# Shaping a minibinder for acyloxyacyl hydrolase

The target is a protein annotated as acyloxyacyl hydrolase, or possibly one domain of it, from an Alphaproteobacteria bacterium.

Target sequence: MRKKFMMWLGVTLLLAFGISTAPPVAAQIPFGSFVTLGSPADPPRVALGGGAFDVLPDTKKPGAGATGLAIGEYRFGDVLWIFAPFIGAMGTGKGAFYGYGGFGFDINLAEKWVITPTAAVGYFEHGTGIDLGAHTEFRTGAEFDYRFDNLTRLGVGFYHMSNAGIGKQNPGAELATMVLTVPLR

Starting binder sequence: DEAREARIKQLKFMKELMEEFYDMVLERYENNPGLNKADRLQLAVSLVMAGIFIENAEKEIAELEAQ

Here is the predicted structure of the unmutated complex.
């Protein structure tokens, strides 16, 4: 566990460095006149927001119950085909912390509406909230955004977190976010 | 040529990282029969996304190495 965690943390840091030092190669895939995959014109950006953690609680578990969260993510541009990596962190009103890296791709509906499926893995500490059964936690879900003309986005996300059986217990948690995403150029 | 070789190195690095992620998720997907439907879907989505990423990295590497 500790060796895999240290390797994962090192991998995340090296990925962030490698992405920042190379020119992006991005694509956009049209499906008719309405749907496109990938957002090669969108620059790197920061998402900041809040939401609720543990929104579908198993009330029989110690520490279970919805609580507020704050979230921040640095989102790279598309670096390979339609895929864009990100790194981020969340903190909750019960003192939980989650630091993570992941990737996703944009599904653009016309020019304005974006659905972004993502997968991530990271390090979790539960504070006084629900103990998720391991420090390693996977997060998968999607964000739905409106993209303004200046490439700012405003949206909501819904995600599931699980340790995928790494721990003896794997209660999981669902979370919902509302974020403002601001381009850095 | 320097930019091309730098891109090949970047692609191989990203591919190797994604292969580590893929293998980790695959091991959990295959070896945990007690996972519920949401967890299985989460791992399955992650595997599909990672697999497509790896395939596209391999394709671009091959294209660049053929130049």
């Amino acid at each position: 566990m500790r060796k895999k965690f240290m390797m994962w943390l090192g991998v995340t840091l090296l990925l962030a460095f490698g992405i920042s030092t190379a020119p992006p190669v991005a694509a956009q895939i049209p499906f008719g006149s309405f749907v496109t995959l990938g957002s090669p014109a969108d620059p790197p950006r920061v998402a900041l927001g809040g939401g609720a953690f543990d929104v579908l609680p198993d009330t029989k578990k110690p520490g279970a119950g919805a609580t507020g969260l704050a979230i921040g993510e640095y989102r790279f541009g598309d670096v390979l085909w339609i895929f864009a990596p990100f790194i981020g962190a969340m903190g909750t009103g019960k003192g939980a912390f989650y630091g993570y890296g992941g990737f996703g791709f944009d599904i653009n509906l016309a020019e304005k509406w974006v659905i972004t499926p993502t997968a991530a893995v990271g390090y979790f500490e539960h504070g006084t909230g629900i103990d998720l059964g391991a420090h390693t936690e996977f997060r998968t879900g999607a964000e739905f955004d409106y993209r303004f003309d200046n490439l700012t986005r405003l949206g909501v996300g819904f995600y599931h977190m699980s340790n995928a059986g790494i721990g003896k217990q794997n209660p999981g948690a669902e979370l919902a976010t509302m974020v403002l995403t601001v381009p850095l150029r | 040529d320097e930019a091309r070789e730098a891109r090949i190195k970047q692609l191989k690095f990203m591919k190797e990282l994604m292969e580590e992620f893929y293998d980790m998720v695959l091991e959990r997907y295959e070896n945990n029969p007690g996972l519920n439907k949401a967890d299985r879907l989460q791992l399955a989505v992650s595997l599909v996304m990672a697999g497509i990423f790896i395939e596209n990295a391999e394709k671009e590497i091959a294209e660049l190495e053929a130049q």

The target site spans helical residues such as Trp8 and Leu15, strands bearing Phe103, Val121, Phe138 and His160, and loops bearing Leu80, Trp81, Phe83 and Asn170. The 67-residue binder faces it with two helices joined by a loop.

All structures and binding effects here are computed estimates, untested by experiment. Each mutant is built on and compared with the incumbent, the best binder so far.

## Mutant 1

Q: What does p.Asn36Pro do in the binder's loop?

A: Predicted affinity is higher, and this mutant becomes the incumbent. Neither residue touches the target steadily, so contacts do not explain the gain. Proline restricts the backbone and may help hold the loop in a useful shape.

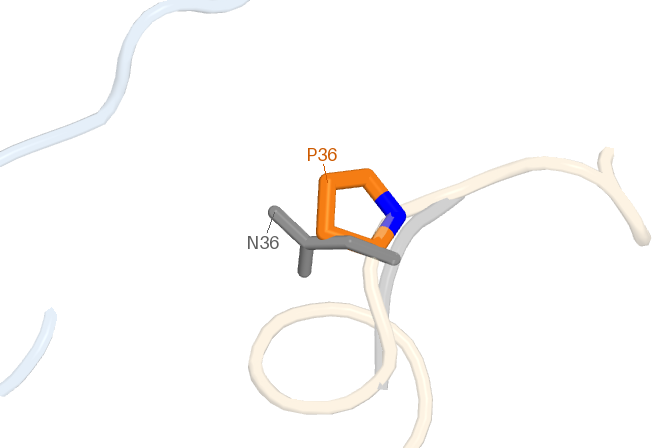
The p.Asn36Pro mutation, old side chain gray and new orange; target residues, blue in other close-ups, are too distant to appear. The close-ups each come from a single predicted structure, whose polar contacts are dashed; some don't hold up in repeat predictions, and the text doesn't count them.

## Mutant 2

Q: How does p.Asp39Glu/p.Ser46Glu/p.Asn56Val/p.Glu60Met fare in helix 2?

A: The modelled interaction gets far weaker, and the incumbent stays. Binder Asp39 normally hydrogen-bonds to target His160 and Asn170, and binder Asn56 rests against target Trp81; the other two positions only graze the surface. Longer glutamates might misalign those bonds or crowd the interface, but the mutant cannot be placed reliably, and no single mutation can be blamed.

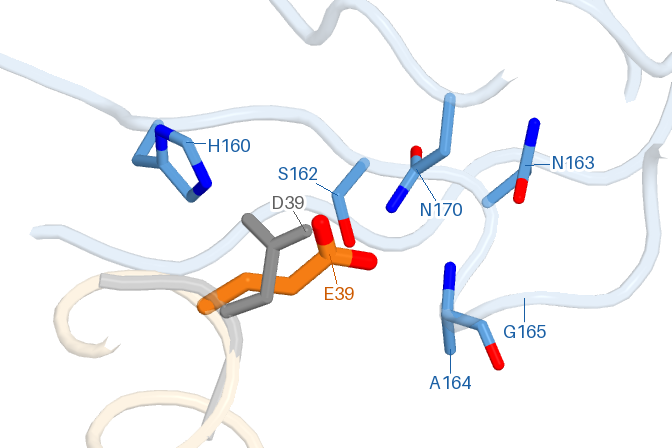
The p.Asp39Glu mutation, overlaid on the incumbent's pose near target His160, Ser162 and Asn170.

## Mutant 3

Q: What about p.Leu17Ser/p.Arg28Gln/p.Glu30Val/p.Pro36Ser, across helix 1 and the loop?

A: Predicted affinity is far lower, with no dependable binding arrangement. In the incumbent, Leu17 meets target Val11 and Leu15, while Arg28 lies against target Ala164 and Ile166 and hydrogen-bonds to the Gly165 backbone. Shorter side chains may forfeit these contacts. Binder positions 30 and 36 have no steady contacts to lose, though removing the proline could contribute.

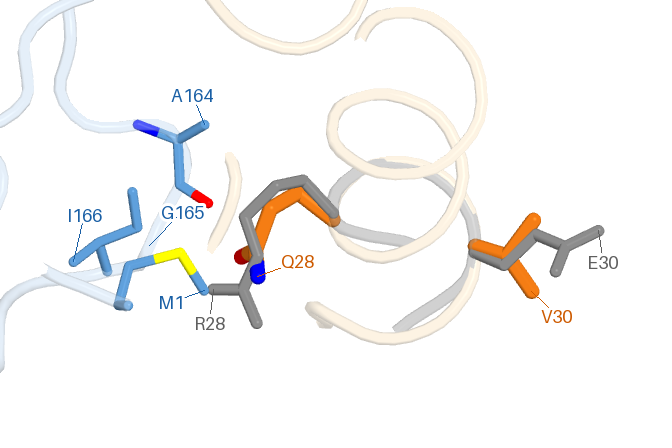
The p.Arg28Gln/p.Glu30Val mutations, overlaid on the incumbent's pose with target Ala164, Gly165 and Ile166.

## Mutant 4

Q: Where does p.Phe21Thr/p.Val25Ile/p.Asn32Ser/p.Phe53Trp, spanning both helices and the loop, take us?

A: To a much weaker modelled interaction and an uncertain pose. The incumbent's Phe21 nestles among target Trp8, Phe103, Val121 and Phe138, and its Phe53 meets target Leu80 and Phe83. Its Val25 and Asn32 make only glancing contact. Losing the ring at 21 is a plausible cause, although this combination cannot isolate it.

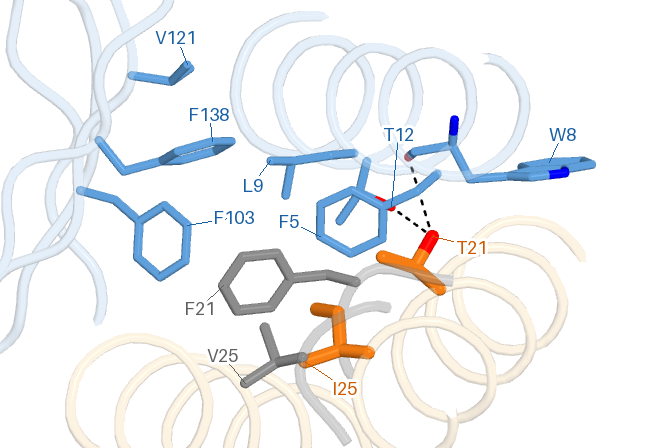
The p.Phe21Thr/p.Val25Ile mutations beside target Trp8, Phe103, Val121 and Phe138.

## Mutant 5

Q: What happens when p.Ile52Trp enlarges a side chain on helix 2?

A: The modelled interaction gets stronger, and Trp52 is carried forward. Like isoleucine, it touches target Trp81 and Phe83, but it also reaches Phe105, suggesting that the broad ring covers more of this aromatic patch. Binder Met49 and Ala57 pick up target Phe83 and Leu80, respectively, while binder Phe13 leaves target Leu14.

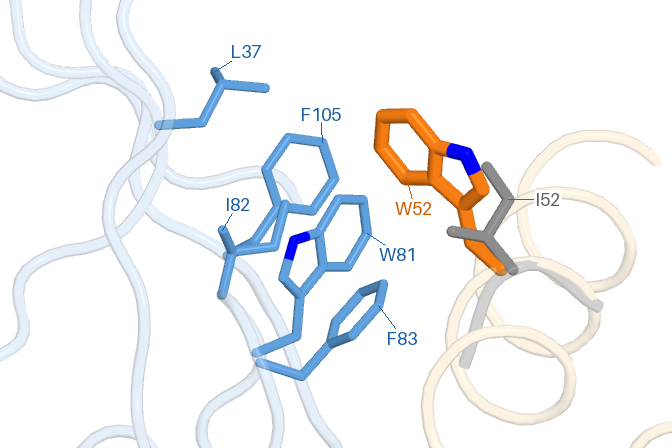
The p.Ile52Trp mutation with target Trp81, Phe83 and Phe105.

## Mutant 6

Q: How does p.Gln10Met/p.Met14Phe/p.Asn56Met/p.Ala57Met, split between the helices, compare?

A: Its predicted affinity is much lower. The incumbent's Met14, Asn56 and Ala57 touch target Val79, Trp81 and Leu80, respectively, while its Gln10 has no steady partner. Extra bulk might crowd that target loop, but without a trustworthy pose the cause remains open.

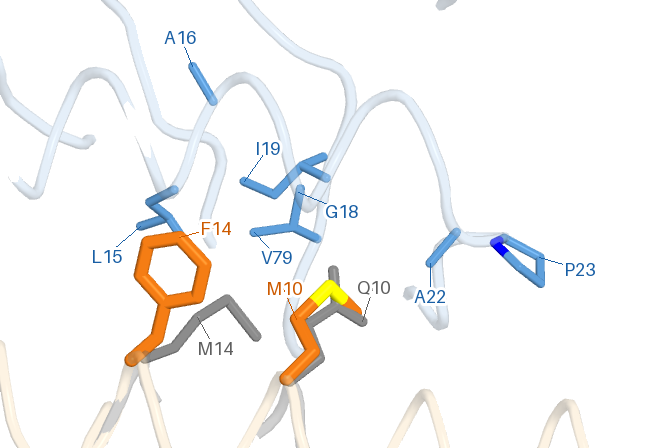
The p.Gln10Met/p.Met14Phe mutations, overlaid on the incumbent's pose near target Ile19, Ala22 and Val79.

## Mutant 7

Q: What does p.Asp39Pro do early in helix 2?

A: Predicted affinity is lower, so the binder keeps Asp39. Its hydrogen bonds to target His160 and Asn170 give way to faint contact, and binder Phe21 loses target Phe138. Proline's side chain cannot accept hydrogen bonds, which probably explains part of the decline.

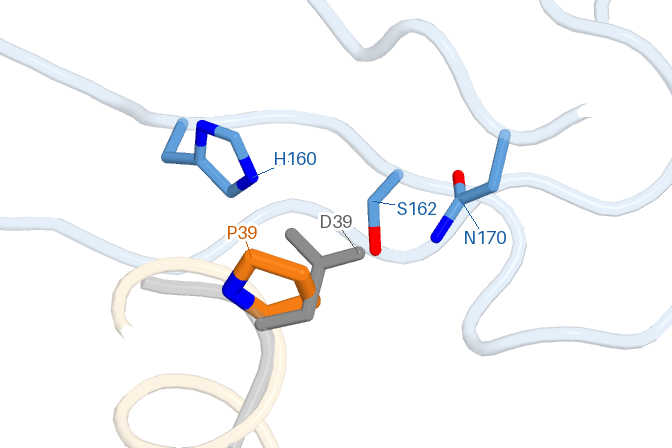
The p.Asp39Pro mutation beside target His160, Ser162 and Asn170.

## Mutant 8

Q: Suppose helix 1 carries only p.Phe21Val. What follows?

A: The modelled interaction becomes far weaker. Phenylalanine spans target Phe103, Val121 and Phe138, whereas valine finds no lasting contact. The binder shifts, and its Met49 loses target Phe83. Being hydrophobic is apparently insufficient here without the reach of a ring.

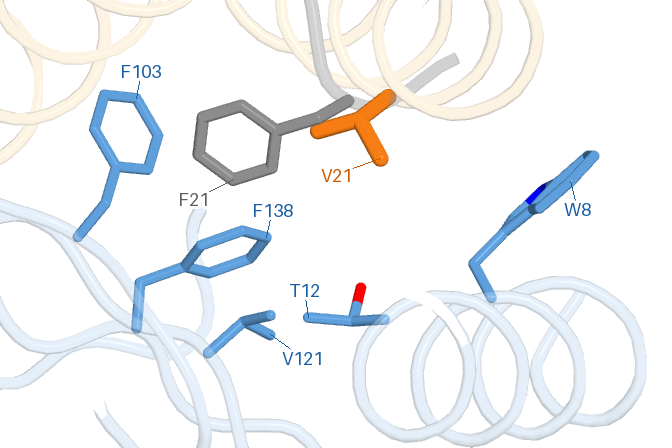
The p.Phe21Val mutation with target Phe103, Val121 and Phe138.

## Mutant 9

Q: What should we expect from p.Arg7Trp/p.Asp39Ala/p.Gln42His/p.Val45Tyr, mostly in helix 2?

A: Far lower predicted affinity, with no convincing placement. In the incumbent, Gln42 hydrogen-bonds to the target backbone at Phe138 and His160, and to Thr140 and Ser162. Binder Asp39 bonds to target His160 and Asn170, binder Arg7 to the target's Val79 backbone, and binder Val45 leans on target Thr140. Disrupting this largely polar arrangement is probably costly, though each mutation's share is unknown.

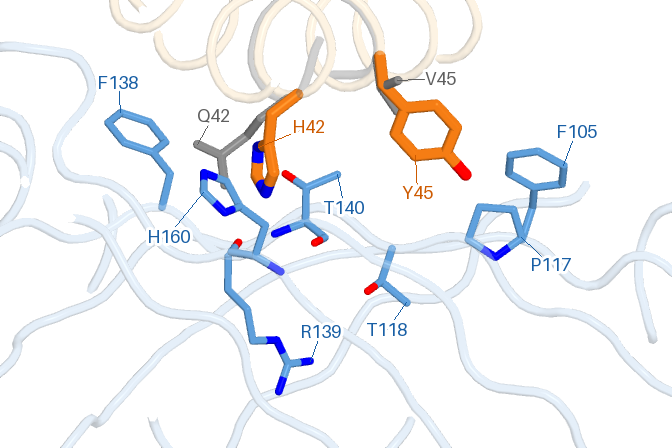
The p.Gln42His/p.Val45Tyr mutations, overlaid on the incumbent's pose near target Phe138, Thr140 and His160.

## Mutant 10

Q: How does p.Leu17Ile/p.Tyr29Phe/p.Trp52Ile/p.Asn56Arg, involving both helices, turn out?

A: Predicted affinity is higher, and all four mutations enter the incumbent. Binder Ile17 meets target Trp8 and Leu15, where the preceding incumbent's leucine has no steady contact. Binder Arg56 keeps target Trp81 and adds Leu80, plausibly through its longer aliphatic stem, and binder Met14 gains target Ile19. Neither residue at 29 engages the target steadily.

Back at isoleucine, binder position 52 gives up target Phe105, and the contacts that Met49 and Ala57 gain in mutant 5 vanish. The improvement belongs to the set, so it does not show that isoleucine beats tryptophan.

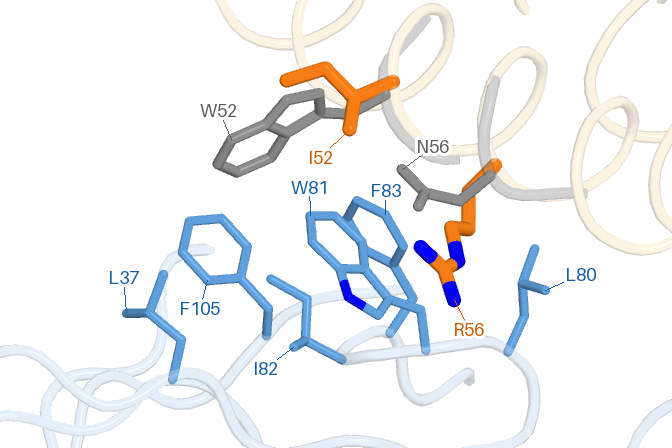
The p.Trp52Ile/p.Asn56Arg mutations with target Leu80, Trp81, Phe83 and Phe105.

## Mutant 11

Q: What comes of p.Phe53Met, exchanging a ring for a flexible chain in helix 2?

A: The modelled interaction gets weaker, and Phe53 stays. Both side chains touch target Leu80, Phe83 and Phe103, and changes elsewhere are mixed: binder Met49, for example, gains target Phe83 but loses Ala119. Contacts give no clear explanation; a rigid ring may simply fit more snugly.

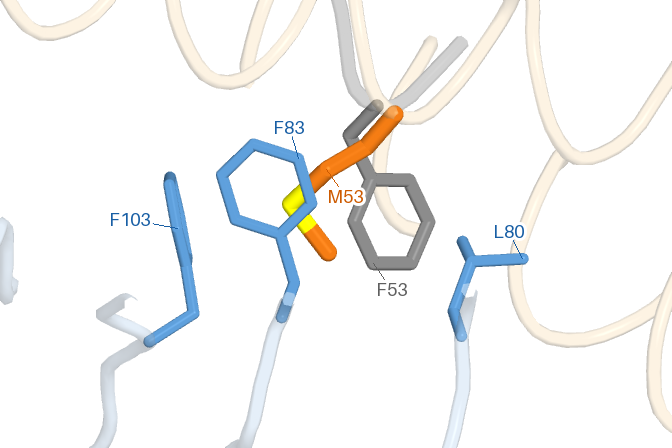
The p.Phe53Met mutation beside target Leu80, Phe83 and Phe103.

## Mutant 12

Q: And p.Phe13Ser/p.Glu20Asn/p.Ser46Asp/p.Ile52Arg, spread over the two helices?

A: This mutant has lower predicted affinity. Binder position 13 trades target Leu15 for target Phe17, position 20 loses target Trp8, and position 52 loses target Trp81 while keeping Phe83. Binder Asp46 forms a hydrogen bond to target Thr140, which serine only brushes, and other contacts come and go. Lost packing may outweigh the new bond, but the effects cannot be separated.

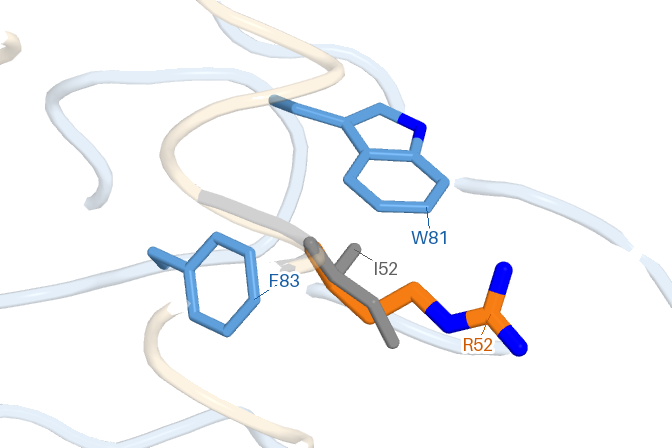
The p.Ile52Arg mutation with target Trp81 and Phe83.

## Mutant 13

Q: What is the effect of p.Phe21Asp in helix 1?

A: Predicted affinity is far lower, and no reliable pose emerges. The ring against target Phe103, Val121 and Phe138 is replaced by a short, charged group. That likely sacrifices packing and adds the cost of stripping water from a carboxylate.

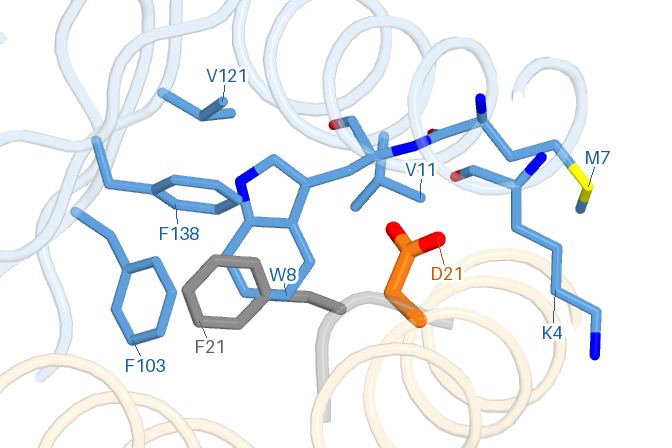
The p.Phe21Asp mutation near target Trp8, Phe103, Val121 and Phe138.

## Mutant 14

Q: One helical turn away, how does p.Met18Val fare?

A: The modelled interaction is weaker, so Met18 remains. Methionine reaches target Phe103, while valine, probably too short, has no steady partner. A hydrogen bond to target Ser162 also passes from binder Gln42 to Asp39.

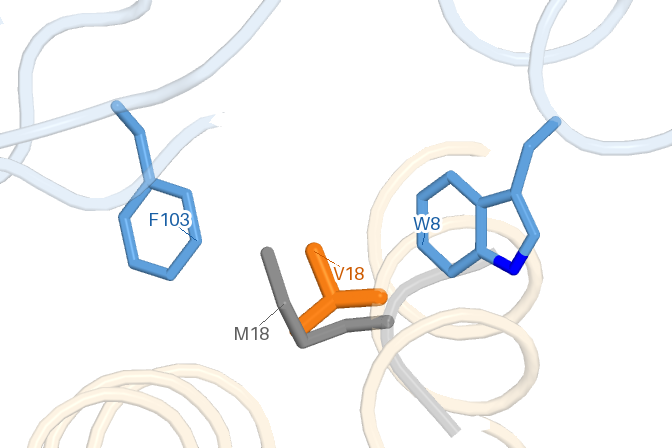
The p.Met18Val mutation beside target Trp8 and Phe103.

## Mutant 15

Q: What happens when p.Phe21Tyr adds a hydroxyl to that helix 1 ring?

A: Predicted affinity is about the same, and the incumbent stays. Tyrosine keeps target Phe103 and Val121 and exchanges Phe138 for Trp8, while binder Phe13 loses target Leu15. Set beside valine and aspartate, this suggests that a large aromatic side chain is what matters.

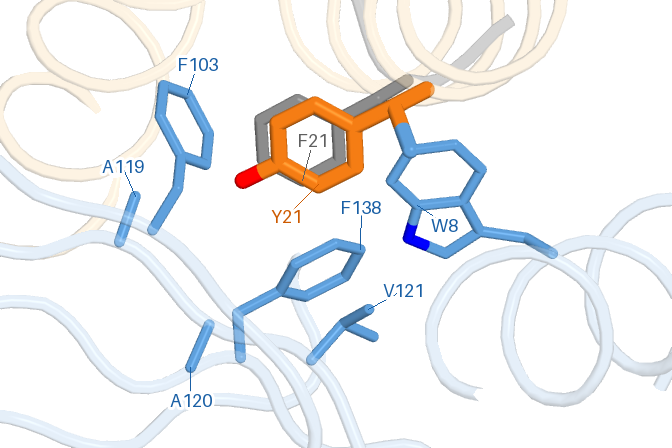
The p.Phe21Tyr mutation with target Trp8, Phe103, Val121 and Phe138.

## The final design

Mutant 10 is the best overall, with a confidently modelled interface and far higher predicted affinity than the start. It differs from the start by p.Leu17Ile/p.Tyr29Phe/p.Asn36Pro/p.Asn56Arg.

Final binder sequence: DEAREARIKQLKFMKEIMEEFYDMVLERFENNPGLPKADRLQLAVSLVMAGIFIERAEKEIAELEAQ

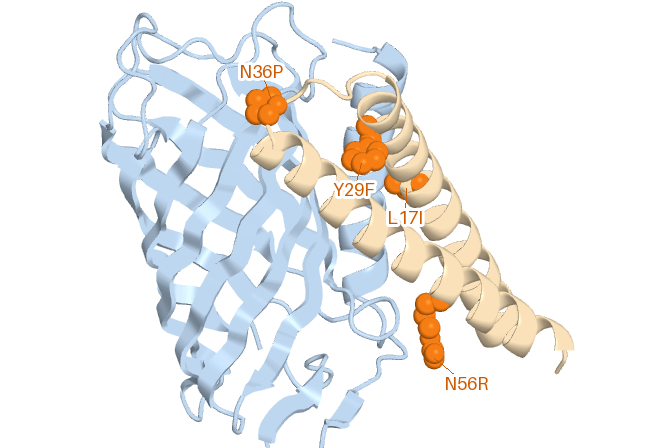
The final complex, target pale blue and binder pale orange, with side chains that differ from the start as orange spheres.

## What this target wants

The predictions favor a hydrophobic center: an aromatic ring at binder position 21 against target Phe103 and Val121, methionine's reach at 18, and phenylalanine at 53 against target Leu80, Phe83 and Phe103. Binder Met49 also covers the strands, but is never varied.

Beside target Trp81 and Phe83, they favor a hydrophobic residue at binder position 52, with tryptophan ahead in the only isolated comparison. Proline is favored at loop position 36, while binder Ile17 and Arg56 are supported only in combination.

Near target His160, the predictions favor keeping the hydrogen bonds of binder Asp39 and, less directly, those of Gln42 and Arg28. They argue against small or charged residues at binder position 21, valine at 18, proline at 39, methionine at 53, and replacing several hydrogen-bonding side chains at once.